Designing a minibinder against a thermostable hemolysin

The target is a thermostable hemolysin from Marinobacterium, possibly a single domain of it. The site is a largely helical surface bordered by strands and loops, and the binder is a 65-residue miniprotein that lays two helices against it. Every structure and effect on binding described here is a computed estimate, and none has been measured.

Target sequence: MSINPPMVSCPSQLSLHEQASETRAEVEHFIHDRFVTEHNAEVRDFLPTLVSCRGTQGELMAAAGFQLASEGVLFLEAYLDAPIEACLASLGTTGCSRDRIVEVGNLATQRPGQARQLIITLAAWFHRRQLEWAVLTLTPVLINSFRRLGLEVHLLAEAVQSRLLHSLSDWGHYYAQHPRVVAVSIPASARHLRKAAQAHRHRPRGGISKGHNNGDRPHV

Starting binder: MKISFAEFLYERAEKILNMLLSLLFRLGFDDDDDGNRDRFLSILALYFDVVDIINRVEEEIRRER

Here is the predicted structure of the unmutated complex.
């Protein structure tokens, strides 16, 4: 009866890297180097499972970490005044257990702007596993990117650096970007994205490139 | 539907999900233009349709136990 999610048999471009994997160090280096580049940070706190994606020439293009809340205390719970499931219950939906909540972090991509695509792809995998909540620590720029897709992003807390009592990382300028702990309902987001894709907009093409005006609205 | 046929359909649908997930990852990293975004969303919708098929097949297997 219990059926494993598709990522247990991972597509050839994805690899999982548990703590003991011989390939994990390369993925940790990739994440570290991206944080050096983006935040002048030296990250040494990694989630227990890392996932990586490689390009056609074998180069690392993206990586992320994740942890089910049932596996232990989440990294982002350090920023919260209550366990994650209690924080989520206050959003009006009850009954979510820790085995249906996943933290995603350690997000690194070769190009800025690819992080949204990576998170959505992971959420599709998590949706197949019937997970209910993705919880993350995101900068406002990335939060706004999800909101522009029409997704509901619930603010749970500010990610206050002084609450990290056991971190081994030098976070550089990361906290100057005012990251937030957020939650996203996986089923609700999947329903929204499915509707958006099926309703596929028919847009006028003529090189207008206005960005905010879809359809026939005049531009002033 | 016979349980052995339902199990066959389940296995085929899982393979399709894996292929779609791999394609989603490729599109999400290769290109960020409007055309690629539309393809990404279309494949994502198909992914969810296959998930619905798997759920129906799982329900059929459970009912026949």
């Amino acid at each position: 009866m219990s059926i494993n999610p598709p990522m247990v048999s991972c597509p050839s471009q994805l690899s999982l890297h548990e703590q003991a994997s011989e390939t994990r160090a390369e993925v940790e280096h990739f994440i570290h180097d991206r944080f050096v580049t983006e935040h002048n940070a030296e990250v040494r706190d990694f989630l227990p499972t890392l996932v990586s994606c490689r390009g056609t020439q074998g180069e690392l293009m993206a990586a992320a970490g994740f942890q089910l809340a049932s596996e232990g205390v989440l990294f982002l719970e350090a920023y919260l005044d209550a366990p994650i499931e209690a924080c989520l219950a206050s959003l009006g939906t009850t009954g979510c257990s820790r085995d249906r909540i996943v933290e995603v972090g350690n997000l690194a991509t070769q190009r800025p702007g690819q992080a949204r695509q990576l998170i959505i792809t992971l959420a599709a995998w998590f949706h197949r596993r019937q997970l209910e909540w993705a919880v993350l620590t995101l900068t406002p720029v990335l939060i706004n990117s999800f909101r522009r897709l029409g997704l509901e992003v619930h603010l749970l807390a500010e990610a206050v650096q002084s609450r990290l009592l056991h971190s081994l990382s030098d976070w550089g300028h990361y906290y100057a970007q005012h990251p937030r702990v957020v939650a996203v309902s996986i089923p609700a987001s999947a329903r929204h994205l499915r509707k958006a894709a099926q309703a596929h907009r028919h847009r006028p093409r003529g090189g207008i490139s206005k960005g905010h005006n879809n359809g026939d609205r005049p531009h002033v | 539907m016979k349980i052995s046929f339902a199990e066959f359909l389940y296995e085929r649908a899982e393979k399709i999900l894996n292929m779609l997930l791999s394609l989603l990852f490729r599109l999400g990293f290769d290109d960020d233009d409007d055309g690629n975004r539309d393809r990404f969303l279309s494949i994502l919708a198909l992914y969810f349709d296959v998930v619905d098929i798997i759920n129906r097949v799982e329900e059929e297997i459970r009912r026949e136990r």

Each round makes substitutions in the current lead, initially the starting binder. A variant takes over only if it comes out ahead.

What does L27I do? The binder's L27, in helix 1, has no steady contact with the target. The prediction is essentially level, so the lead stays. I27 only grazes the target's Q117, which suggests that reshaping this side chain matters little.

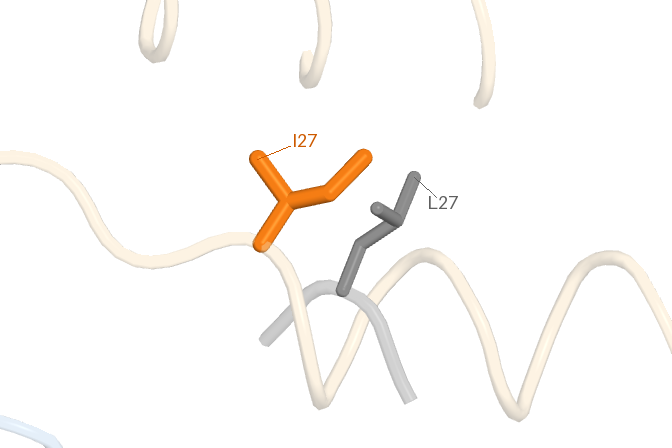
L27I, with no target residue near enough to draw; close-ups show old side chains in gray, new ones in orange and target residues in blue. Dashes in these pictures mark polar contacts in a single prediction; only those that persist from model to model count as bonds in the text.

What happens with F25A? The binder's F25, in helix 1, rests against the target's L14, C53, L118, T121 and L122. The modelled interaction gets stronger, and this variant becomes the current lead. A25 keeps only the L14 contact, and the binder shifts. Removing a hydrophobic ring usually costs packing, but this one may have kept the helix from settling.

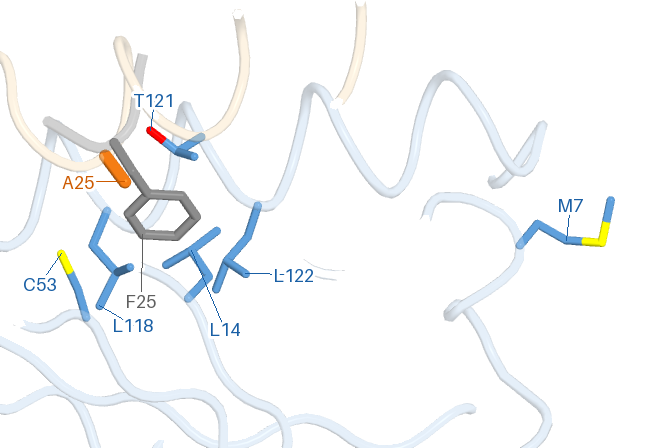
F25A with target residues M7, L14, C53, L118, T121 and L122.

How does D34E fare? The binder's D34, in helix 2, makes no lasting target contact. The variant comes out behind in the prediction. E34 finds no partner either. Helix 1 gains contacts while the binder's L41 loses the target's A197, leaving no clear explanation.

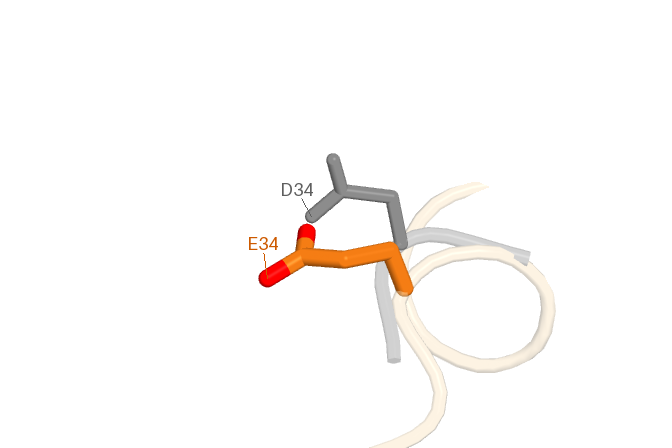
D34E, with the old binder laid onto the new pose and no target residue near enough to draw.

What about L17Y, L21V and E58M together? In helix 1, L17 lies against the target's R128 and L21 against its W125; in helix 2, E58 forms a salt bridge with R128. The modelled interaction gets much weaker, with no reliable placement of the binder. Lost charge pairing and altered hydrophobic fit could both contribute, but no substitution can be singled out.

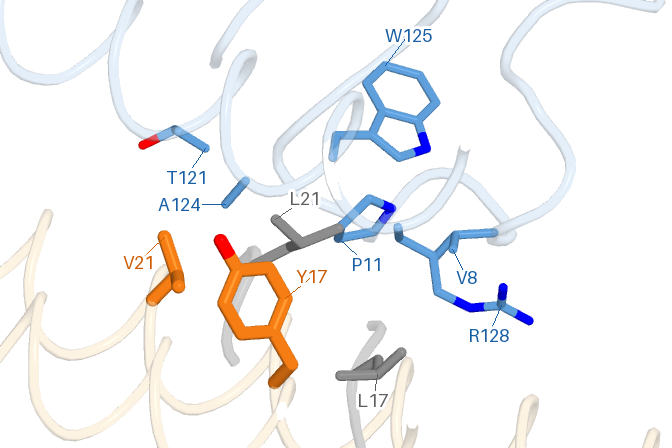
L21V and L17Y, laid onto the earlier pose, with target residues V8, P11, T121, A124, W125 and R128.

Where do E14D, Y47L and F48Y take the design? E14, in helix 1, pairs with the target's R128. In helix 2, Y47 touches the target's A124 and hydrogen-bonds to its backbone, while F48 sits among A124, H127, A190 and R194. The variant falls far behind in the prediction and has no dependable pose. Leucine cannot make Y47's hydrogen bond, though the other substitutions may also matter.

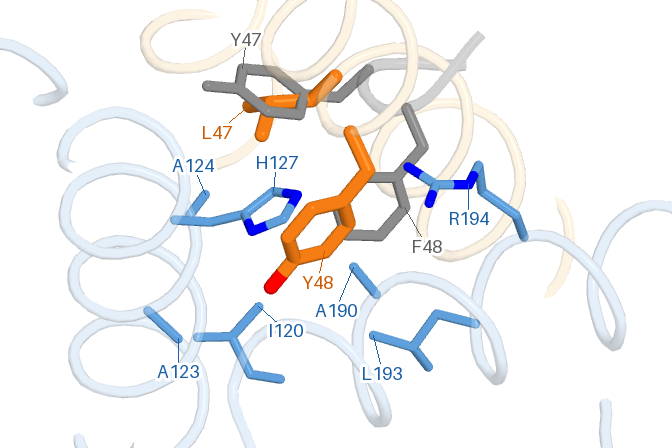
F48Y and Y47L with target residues I120, A123, A124, H127, A190, L193 and R194.

And if R37Q accompanies Y47L and F48Y? The binder's R37, in helix 2, just brushes the target's L149; Y47 and F48 start from the same contacts as before. Again the modelled interaction is far weaker and the placement uncertain. Suspicion falls on the shared pair, without separating its members.

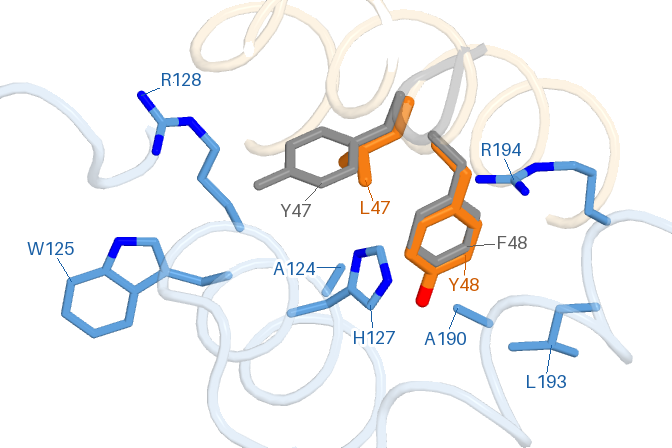
F48Y and Y47L with target residues A124, W125, H127, R128, A190, L193 and R194.

What is the effect of D49M? The binder's D49, in helix 2, makes a salt bridge with the target's R194. This variant lands well behind in the prediction. M49 has no steady partner and the pose moves, probably because a neutral side chain cannot replace the charge pair.

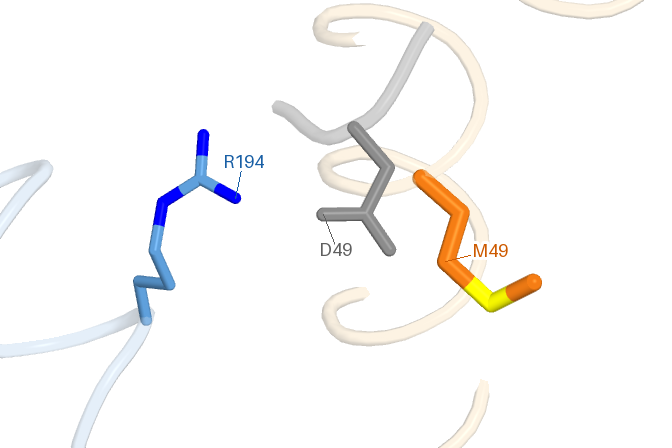
D49M with target residue R194.

What does E14D do alone? The binder's E14 is salt-bridged to the target's R128. The modelled interaction weakens. D14 keeps the bridge, but the binder shifts, its L24 leaving the target's T121 and its F29 leaving R116 and Q117, despite gains along helix 2. The shorter acid may reach R128 only by pulling the binder out of position.

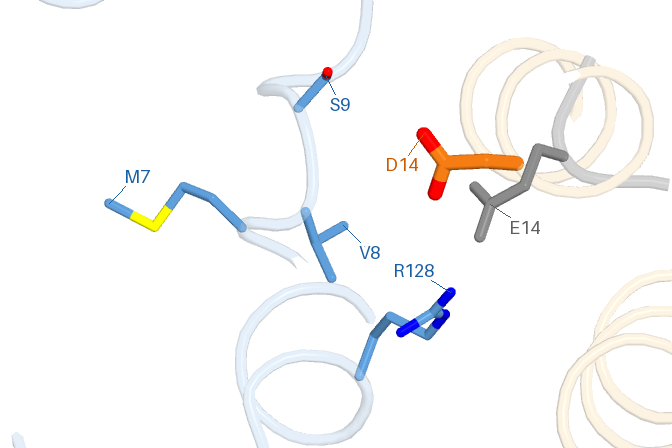
E14D with target residues M7, V8, S9 and R128.

How do E14M, L21F and L44I combine? The binder's E14 pairs with the target's R128, L21 meets W125, and L44, in helix 2, nestles against I120 and L193. The prediction puts the variant far behind, with no trustworthy pose. Removing the acid and reshaping hydrophobic contacts are both plausible causes.

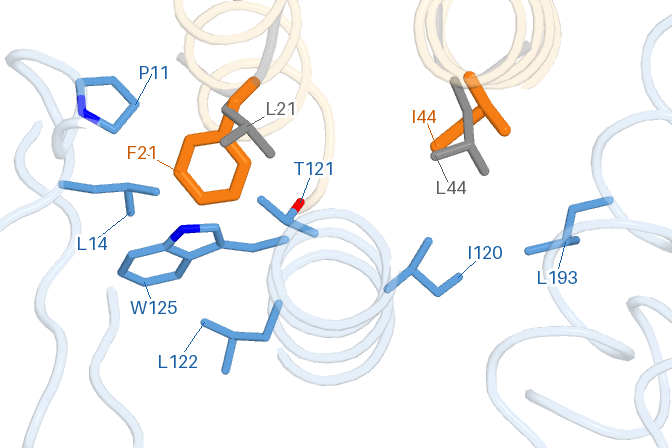
L21F and L44I, laid onto the earlier pose, with target residues P11, L14, I120, T121, L122, W125 and L193.

What follows from R26Y? The binder's R26, in helix 1, leans on the target's Q13. The modelled interaction gets weaker. Y26 merely skims the target's T56, and the pose shifts. The binder's D38 picks up the target's H200 and R203, but the bridge from D49 to R194 breaks, which may be the greater cost.

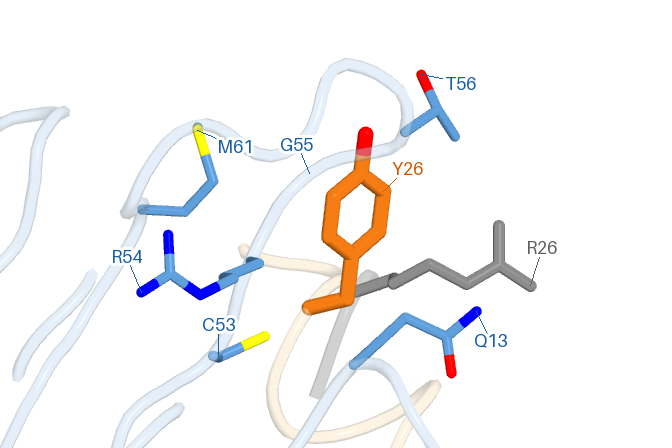
R26Y with target residues Q13, C53, R54, G55, T56 and M61.

And R26K? This exchanges the same arginine, beside the target's Q13, for another positive residue. It comes out far behind in the prediction. K26 still touches Q13, and although the binder's F40 loses the target's Q117, the contacts hardly explain so large a drop. Charge alone seems insufficient here.

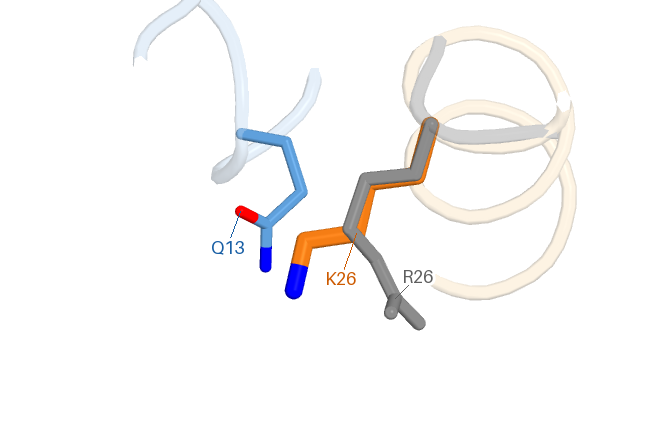
R26K with target residue Q13.

What does F48Y do by itself? The binder's F48 is surrounded by the target's A124, H127, A190 and R194. The variant comes out ahead in the prediction and becomes the current lead. Y48 keeps those neighbors as the pose shifts: the binder's F29 trades the target's R116 and Q117 for C53 and M61, and D31 pairs with R111. A hydroxyl may suit this partly polar pocket. Y47L now looks the likelier problem in the earlier combinations, though it is never tested alone.

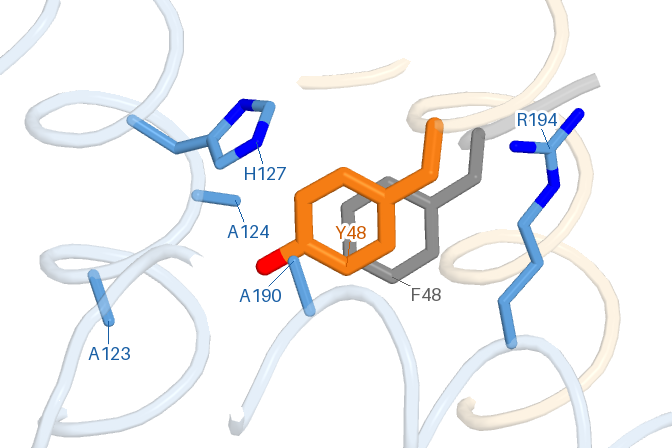
F48Y with target residues A123, A124, H127, A190 and R194.

What comes of F29S, L41R and N55W? F29, in helix 1, contacts the target's C53, M61 and A62, and makes a backbone hydrogen bond to Q114. In helix 2, L41 touches the target's A197 and N55 has no steady partner. The modelled interaction strengthens, and all three enter the current lead. S29 makes backbone hydrogen bonds to the target's R111 and Q114, R41 lies against and hydrogen-bonds to H200, and W55 covers H127 and Q130. Added polar contacts and aromatic packing may both help, but the credit cannot be divided.

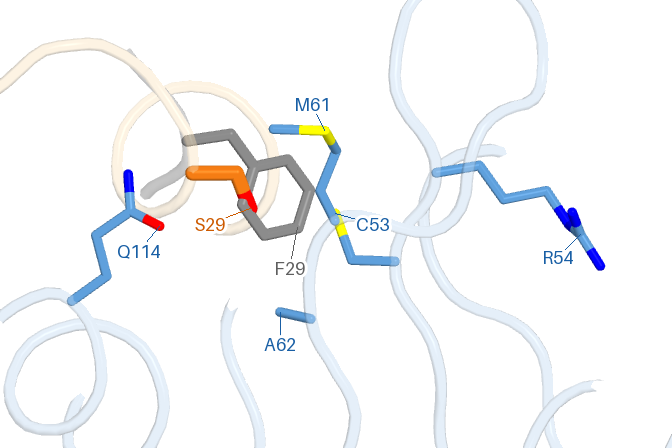
F29S with target residues C53, R54, M61, A62 and Q114.

How about L24Y, I54Q and I61V? The binder's L24, in helix 1, lightly touches the target's T121, while I54 and I61, in helix 2, graze R128 and I3 respectively. The variant drops far behind in the prediction, without a reliable pose. Such faint contacts explain little; these residues may instead support the binder's own fold.

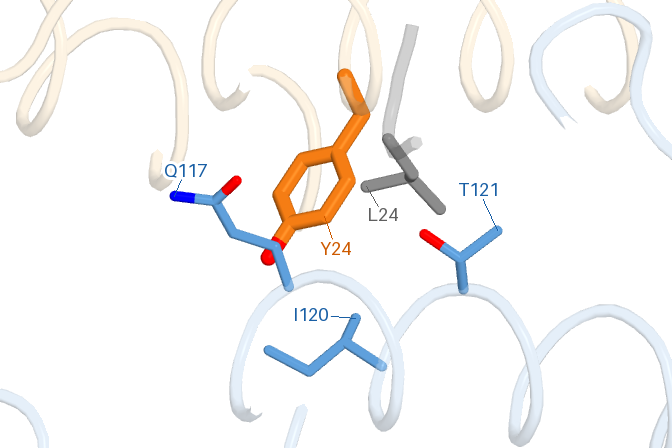
L24Y with target residues Q117, I120 and T121.

What does I54T change? The binder's I54 sits at the fringe of the target's R128. The modelled interaction is weaker. T54 makes no steady contact. The binder's N18 and Y47 now reach R128, but Y10 loses its hydrogen bonds to the target's I3 and R128, and E58 slips off I3. A hydrophobic residue here may hold those neighbors in place.

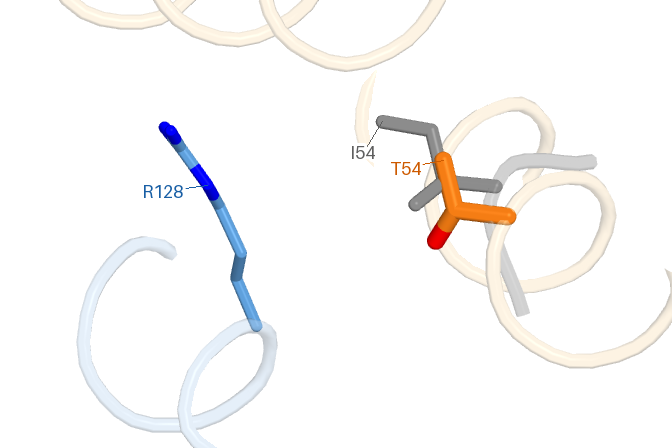
I54T with target residue R128.

The best design carries F25A, F29S, L41R, F48Y and N55W. It comes out far ahead of the start in the prediction, with a confidently modelled interface.

Final binder: MKISFAEFLYERAEKILNMLLSLLARLGSDDDDDGNRDRFRSILALYYDVVDIIWRVEEEIRRER

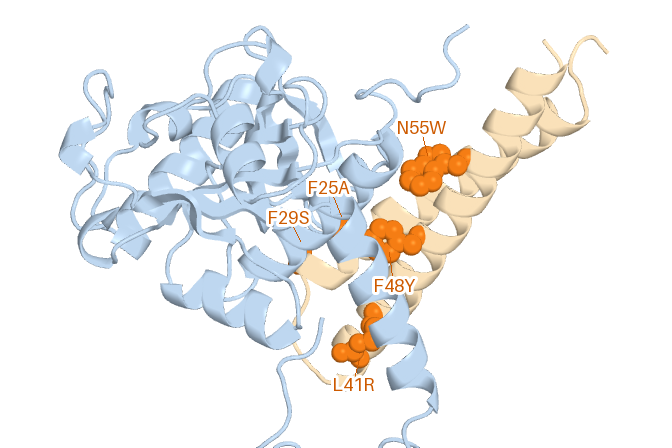
The final complex, with the target in pale blue, the binder in pale orange and side chains that differ from the start as orange spheres.

So what does this target want? The predictions favor acids facing its arginines: the binder's E14 and E58 at R128, D49 and D52 at R194, and D31 at R111. They favor a small residue at binder position 25, arginine at 26 and tyrosine at 48. S29, R41 and W55 are favored as a set.

The modelled interface also rests on binder residues never changed alone: Y10 at the target's I3 and R128, L17 at R128, L21 at W125, F40 and L44 at I120, and Y47 at A124. The predictions argue against shortening E14, lengthening D34, removing the charge of D49, making I54 polar, or putting lysine or tyrosine at 26.